# Fitting an antibody to a WGR domain-containing protein

The starting design is an antibody Fv modelled against a WGR domain-containing protein from Epsilonproteobacteria. Its heavy chain (HC) spans the target's arginine-bearing strands and a lysine-rich helix, while its light chain (LC) lies along that helix. All structures and outcomes here come from computation rather than measurement.

Target sequence: MQFHQRMQRATKENNIRYYEIEISKNLFGDYFIERTYGSIKYKSFTGKRVNYFSSKDEALLFFEKIVKLKEKRGYKIHLD

Starting design: VH: EVQLVQSGAEVKKPGSSVKVSCKASGYDFTVDDMHWVRQAPGQSLEWIGYIDPEEKETDYNQKFKNRATLTVDNPTNTAYMELSSLRSEDTAFYYCVNDDVFITYWGQGTLVTVSS VL: DIQLTQSPSTLSASVGDRVTITCRASESVRDNYINYLTWFQQKPGKAPKLLMYAASRLASGVPSRFSGSGSGTEFTLTISSLQPDDFATYYCQQDLDDPISFGQGTKVEVK

The predicted pose of the binder on its target:
Amino acid sequence: MQFHQRMQRATKENNIRYYEIEISKNLFGDYFIERTYGSIKYKSFTGKRVNYFSSKDEALLFFEKIVKLKEKRGYKIHLD
Amino acid sequence: EVQLVQSGAEVKKPGSSVKVSCKASGYDFTVDDMHWVRQAPGQSLEWIGYIDPEEKETDYNQKFKNRATLTVDNPTNTAYMELSSLRSEDTAFYYCVNDDVFITYWGQGTLVTVSS
Amino acid sequence: DIQLTQSPSTLSASVGDRVTITCRASESVRDNYINYLTWFQQKPGKAPKLLMYAASRLASGVPSRFSGSGSGTEFTLTISSLQPDDFATYYCQQDLDDPISFGQGTKVEVK
């Protein structure tokens, strides 16, 4: 099972910042969230964070709140 | 482990300013919001505002918007809260709070006493 | 702004008692399926400690005698069998809307 969301925001300097959020399940059955973020000006992300969860429900709660927090800061869902 | 270590207690006169520091370790400082919360002795908690260390974006409780300034120094993993035009009712413990989505980690608190 | 009102303000109890604390929000703190309500425990001279998040989820290391329930505007923190370590002040907090706000606190003290 995977959930994925890419979000983007324009900054004052005409930069576009991105924020990607993904829930994955490893081979051992652990759920984890990967968050990667940066600017589309560069090839690689600025930073990355991983959180681990013992249940799908808890991972989904964290995922939803992350999306909510980024929306409050002006990020919008980006569809390819 | 996440740790937030704050600067020591301060005694200030009315009308002056105070700057409280909060040094973070145990996580990527730029990823999480840093919030500031105060608590007057024997009273409830009061949110001052937050800073996003990555974007340098801030927002404040309207009560403090003209007096509080939140900043960060990313190379040293340190956040700062400055409060100006101090009054006796600003006497409180001031806390920095790391906000990892639902999970919060608190500094030990800094007592700021404002007395004439 | 969302105000949180706790009841009671002070509660006297004995070890082994079932303790119930309520938190009432002036408007809903639920968005989608998430209640943006957090409970903290605070002992004298210490910073608040995260107890529960999303109304009903225990924070890491918190004993299972603590439970939370409620949705929208009405929330309850329950201690099923009070222990000596549980005498403290408890705060609810919402972060659905800024400004983030806290209840006025409930002090649980020895009877």

Numbering is sequential along each chain. Binder residues are marked HC or LC, and unmarked residues belong to the target. Each round starts from the best design so far and is judged against it.

## The heavy-chain loops

Round 1. HC Asp100 forms salt bridges with Arg35 and Arg49, and HC Ile103 rests against Phe62. With HC D100W and I103V, is predicted binding tightened or loosened?

Prediction: Loosened, by the look of it. The tryptophan lies against Arg35 but cannot replace the salt bridges, and the valine makes no lasting contact. Either loss could be responsible.

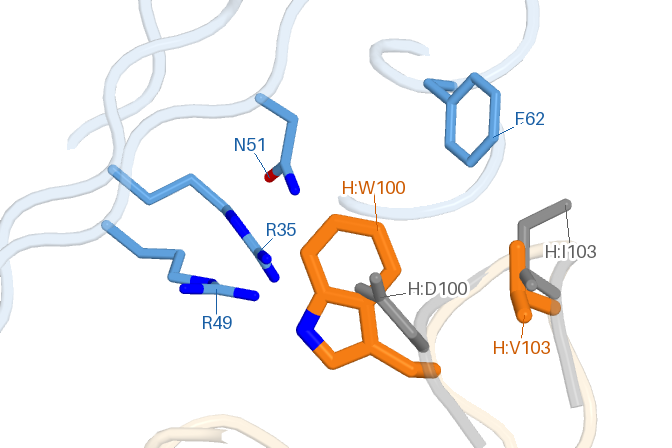
HC D100W and I103V with Arg35, Arg49, Asn51 and Phe62; old side chains are gray, new ones orange and target residues blue. Dashes in these pictures mark polar contacts in a single prediction; only those that persist from model to model count as bonds in the text.

Round 2. HC Glu54 pairs with Arg17 and touches Tyr37, HC Asn98 has no steady partner, and HC Val101 sits against Phe62, Lys65 and Ile66. Is the antibody expected to bind better with HC E54L, N98W and V101G?

Prediction: Yes, better, and all three are carried forward. The leucine meets Arg17 and Gly38, the tryptophan lies against Arg49, and the glycine retains only a backbone hydrogen bond to Lys65. HC Asp32 also switches from Arg49 to Lys70. This round alone cannot apportion the credit.

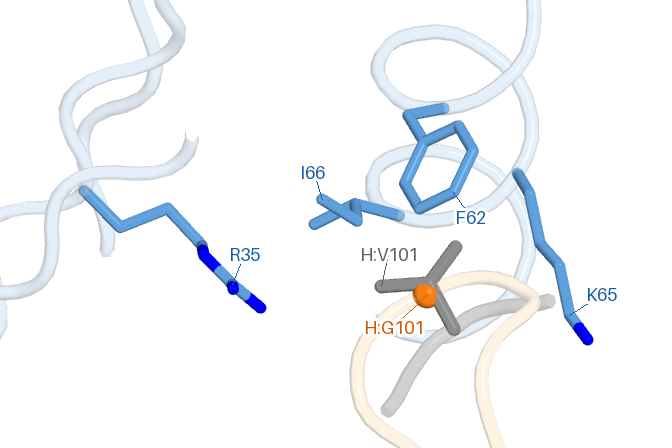
HC V101G with Arg35, Phe62, Lys65 and Ile66.

Round 3. HC Leu54 now touches Arg17 and Gly38. Would HC L54F hurt the modelled grip?

Prediction: Yes, it should weaken binding. The phenylalanine keeps Arg17 and trades Gly38 for Thr46. A rigid ring may fit less comfortably, though the contacts show no clear cause.

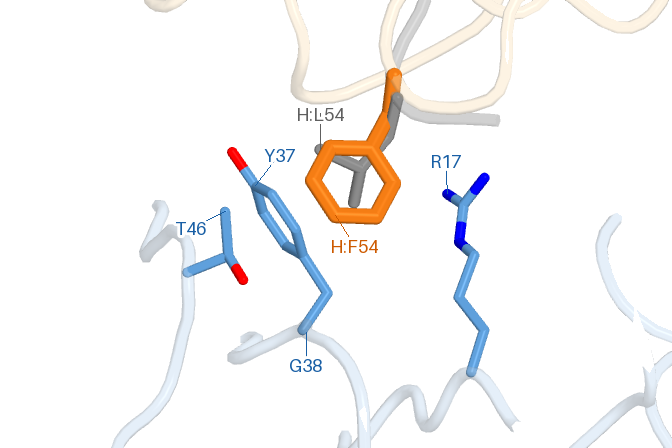
HC L54F with Arg17, Tyr37, Gly38 and Thr46.

## The target helix and CDR-H3

Round 4. LC Tyr53, a framework residue, hydrogen-bonds to Glu58 and leans on Phe62. With LC Y53N, does predicted binding tighten or loosen?

Prediction: It loosens greatly. The shorter asparagine reaches neither partner, HC Phe102 loses Leu61 and Lys65, and LC Asp95 loses its salt bridge to Lys65. The tyrosine probably helps seat both chains on the helix.

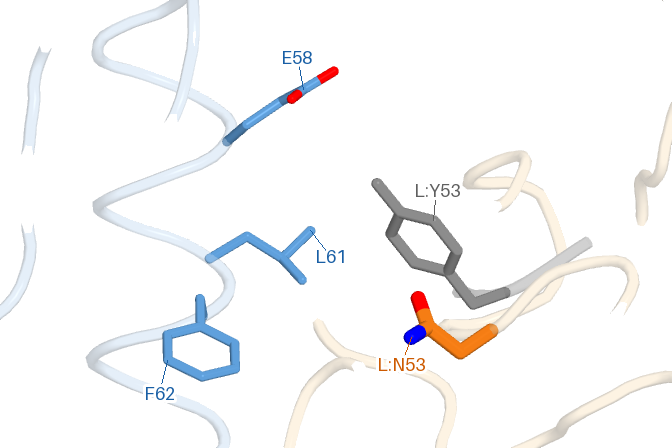
LC Y53N with Glu58, Leu61 and Phe62.

Round 5. HC Asp100 engages Arg35, Arg49 and Asn51, while LC Asp31 pairs with Lys68. Is computed binding better with HC D100I and LC D31E?

Prediction: No, worse. The glutamate preserves the Lys68 salt bridge, but the isoleucine only grazes Phe62. Removing a carboxylate from beside two arginines is the likelier cause.

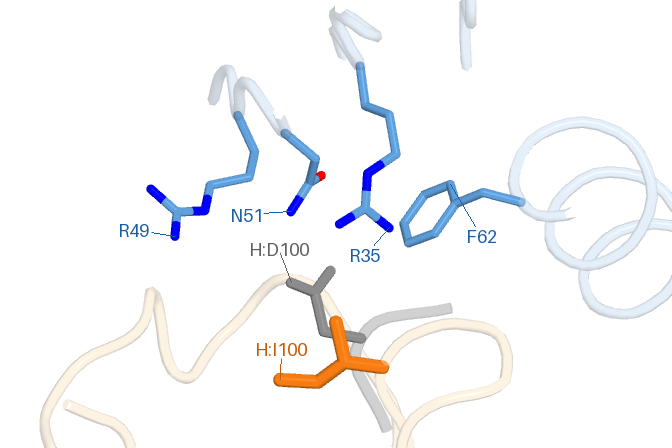
HC D100I with Arg35, Arg49, Asn51 and Phe62.

Round 6. HC Asp99 forms a salt bridge with Lys65, and HC Thr104 makes no stable target contact. Would HC D99L with T104E hurt the modelled grip?

Prediction: No, it should improve it, and both mutations are kept. Neither new side chain holds on to the target, so the contacts do not explain the gain.

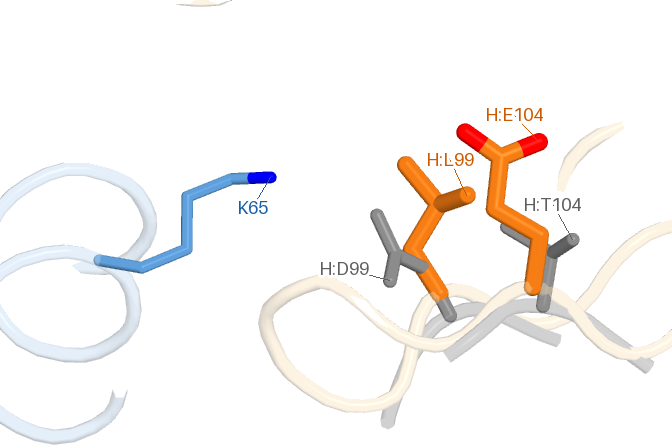
HC D99L and T104E with Lys65.

Round 7. HC Trp98 lies against Arg49. With the reversion HC W98N, is predicted binding tightened or loosened?

Prediction: Loosened, it seems, although the asparagine hydrogen-bonds to Arg49. This single mutation isolates the tryptophan's benefit. Its broad ring plausibly suits arginine's flat, charged group better than a small amide does.

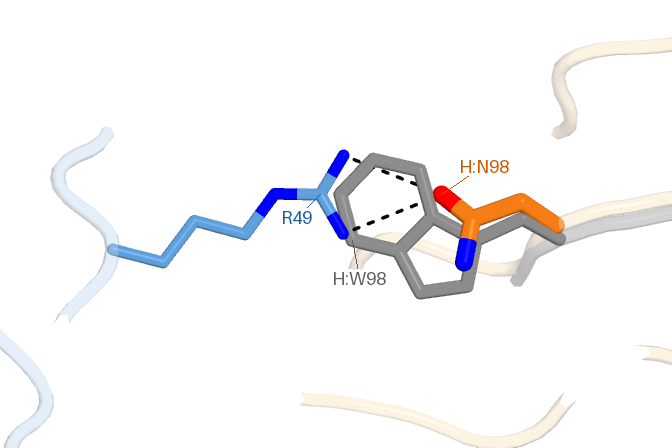
HC W98N with Arg49.

Round 8. HC Asp100 pairs with Arg35 and Arg49, and LC Ile34 touches Leu61 and Glu64. LC Asp95 makes a salt bridge to Lys65 and a backbone hydrogen bond to Lys72. Is the antibody expected to bind better with HC D100E plus LC I34L and D95N?

Prediction: No, much worse. The glutamate keeps both arginines, but the leucine loses Glu64 and the asparagine only brushes the lysines. Losing the charge beside Lys65 is a reasonable suspect, though all three mutations could contribute.

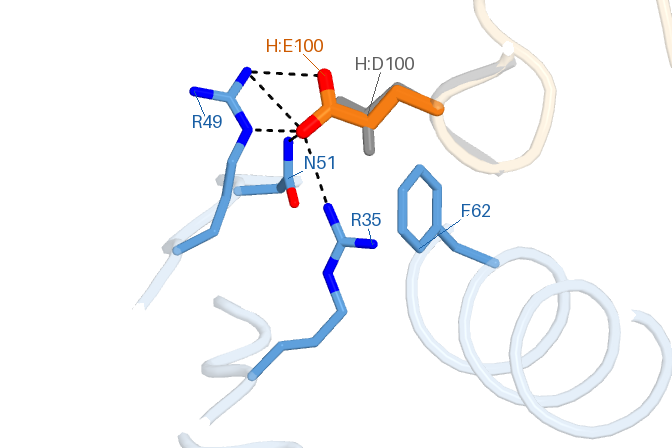
HC D100E with Arg35, Arg49, Asn51 and Phe62.

## The helix from Lys65 to Arg73

Round 9. HC Tyr50 rests against Arg73. Would HC Y50W hurt the modelled grip?

Prediction: No, binding should hold about steady. Tryptophan meets the same arginine, suggesting that either aromatic ring serves. The best design so far keeps its tyrosine.

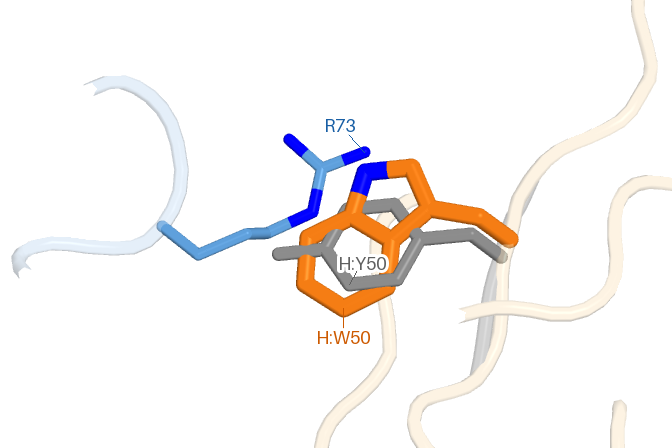
HC Y50W with Arg73.

Round 10. HC Trp98 contacts Arg49, and the HC Gly101 backbone hydrogen-bonds to Lys65. With HC W98N and G101V, does predicted binding tighten or loosen?

Prediction: It loosens sharply. The asparagine has no steady partner, the valine regains Phe62, Lys65 and Ile66, and HC Asp100 loses Asn51. The drop exceeds that for HC W98N alone, suggesting that glycine suits this loop better despite touching less, perhaps by giving it room to settle.

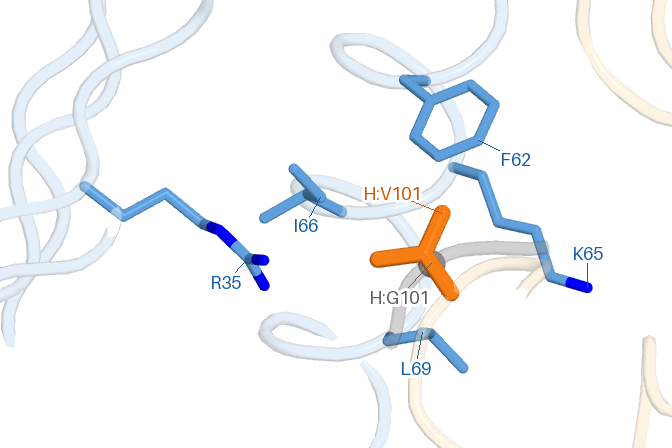
HC G101V with Arg35, Phe62, Lys65, Ile66 and Leu69.

Round 11. LC Asp95 pairs with Lys65, while LC Asp97 hardly reaches Lys72. Is computed binding better with LC D95Y and D97W?

Prediction: No, far worse. The tyrosine keeps the backbone bond to Lys72 and lies against Lys65 without a salt bridge, while the tryptophan only skims Lys72. As in round 8, the lost charge at LC position 95 is implicated but not isolated.

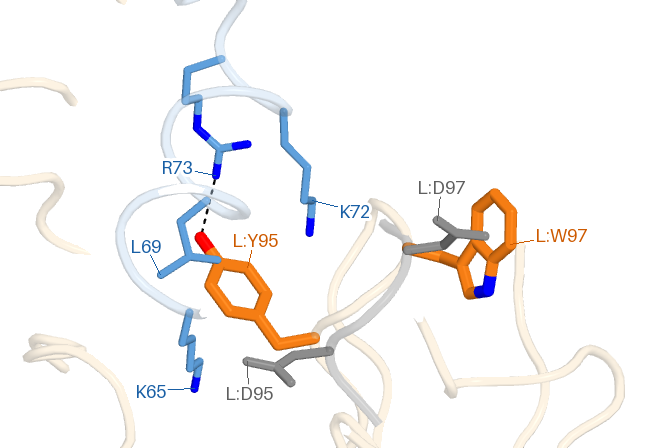
LC D95Y and D97W with Lys65, Leu69, Lys72 and Arg73.

## CDR-H1 and CDR-H3

Round 12. HC Asp28 touches Tyr37 and hydrogen-bonds to it. Would HC D28P hurt the modelled grip?

Prediction: No, it should improve it, and the mutation is kept. The proline settles against Arg49 as HC Val31 leaves it, and HC Thr30 now rests on Tyr37. Proline's restricted backbone may steady a useful loop shape.

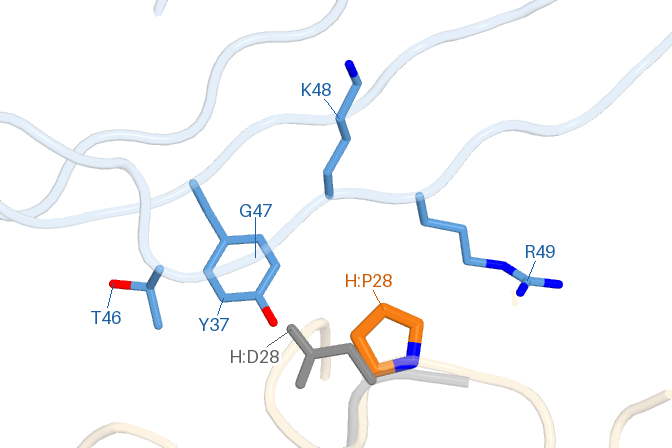
HC D28P with Tyr37, Thr46, Gly47, Lys48 and Arg49.

Round 13. HC Phe102 nestles among Leu61, Phe62 and Lys65. With HC F102V, is predicted binding tightened or loosened?

Prediction: Greatly loosened, by the look of it. The valine misses Leu61, and HC Thr30 and HC Leu54 stop packing against Tyr37. Valine is probably too small for this largely nonpolar patch.

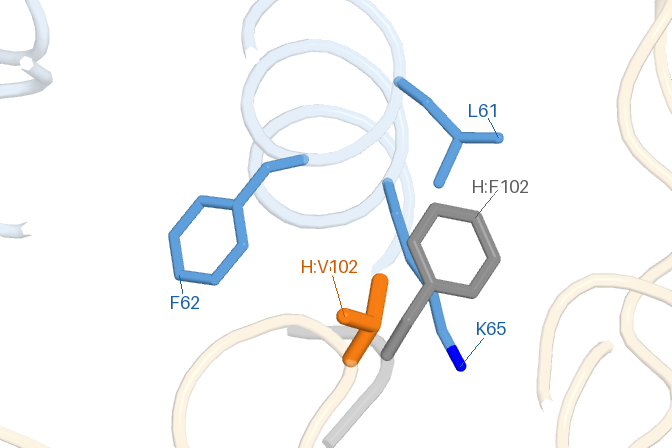
HC F102V with Leu61, Phe62 and Lys65.

Round 14. HC Tyr27 just brushes Arg49, and HC Thr30 hydrogen-bonds to Tyr37. Is the antibody expected to bind better with HC Y27D and T30M?

Prediction: No, worse. The aspartate gains a salt bridge to Arg49, but the methionine leaves Tyr37, HC Pro28 leaves Arg49, and HC Val31 loses its backbone bonds to Tyr19 and Tyr37. The new charge pair apparently cannot offset the disturbed loop.

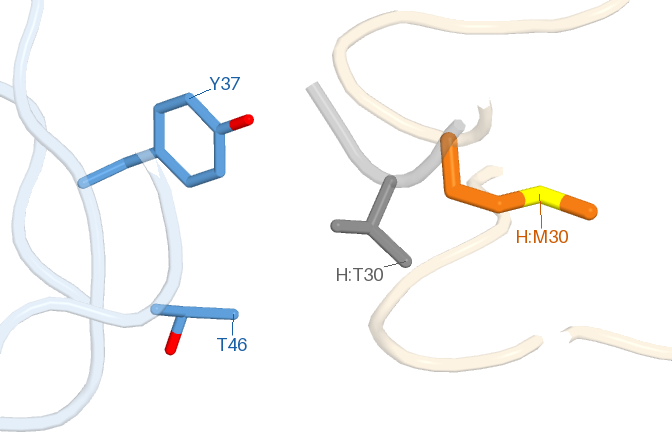
HC T30M with Tyr37 and Thr46.

Round 15. HC Pro28 meets Arg49, HC Thr30 holds Tyr37, and the HC Gly101 backbone bonds to Lys65. Would HC P28R, T30R and G101P hurt the modelled grip?

Prediction: Yes, they should weaken binding severely. Neither arginine finds a firm partner, while the new proline keeps the backbone bond and presses against Phe62, Lys65 and Ile66. Repulsion from the basic surface and crowding at the helix are both plausible causes.

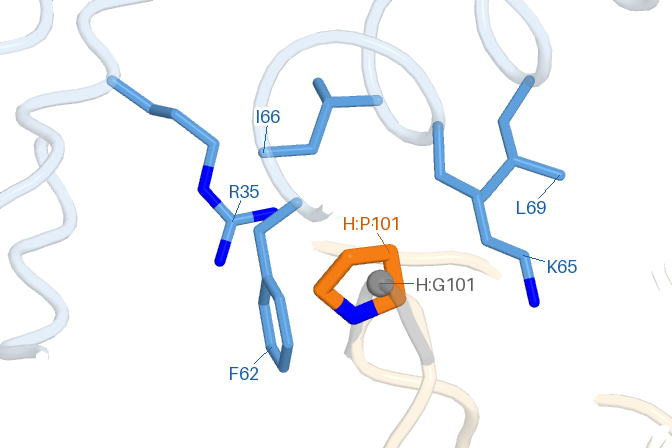
HC G101P with Arg35, Phe62, Lys65, Ile66 and Leu69.

## The whole interface

The best design comes from round 12 and carries HC D28P, E54L, N98W, D99L, V101G and T104E, with the light chain unchanged. Its interface is modelled with confidence, and it is predicted to bind far better than the starting design.

Final design: VH: EVQLVQSGAEVKKPGSSVKVSCKASGYPFTVDDMHWVRQAPGQSLEWIGYIDPLEKETDYNQKFKNRATLTVDNPTNTAYMELSSLRSEDTAFYYCVWLDGFIEYWGQGTLVTVSS VL: DIQLTQSPSTLSASVGDRVTITCRASESVRDNYINYLTWFQQKPGKAPKLLMYAASRLASGVPSRFSGSGSGTEFTLTISSLQPDDFATYYCQQDLDDPISFGQGTKVEVK

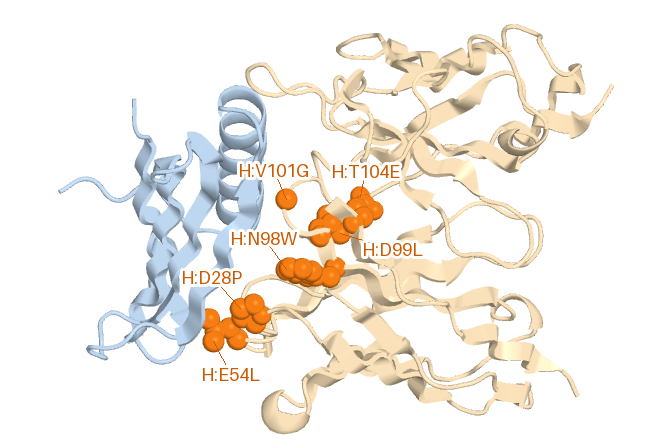
The final complex, with the target pale blue, the binder pale orange and side chains that differ from the start as orange spheres.

The predictions favor acidic side chains placed against this target's basic residues, notably HC Asp100 at Arg35 and Arg49, and LC Asp95 at Lys65, though both are tested only alongside other mutations. The cleanest evidence supports aromatic rings: HC Trp98 on Arg49, HC Phe102 on Leu61 and Phe62, and LC Tyr53 beside Glu58. Either tyrosine or tryptophan serves at HC position 50.

They also favor HC Pro28, HC Gly101, leucine over phenylalanine at HC position 54, and probably HC Thr30 beside Tyr37. They argue against shrinking the key aromatics, replacing the key aspartates with neutral residues and, less certainly, adding arginines to CDR-H1. An extra contact or salt bridge is no guarantee of better predicted binding, especially when neighboring residues lose their partners.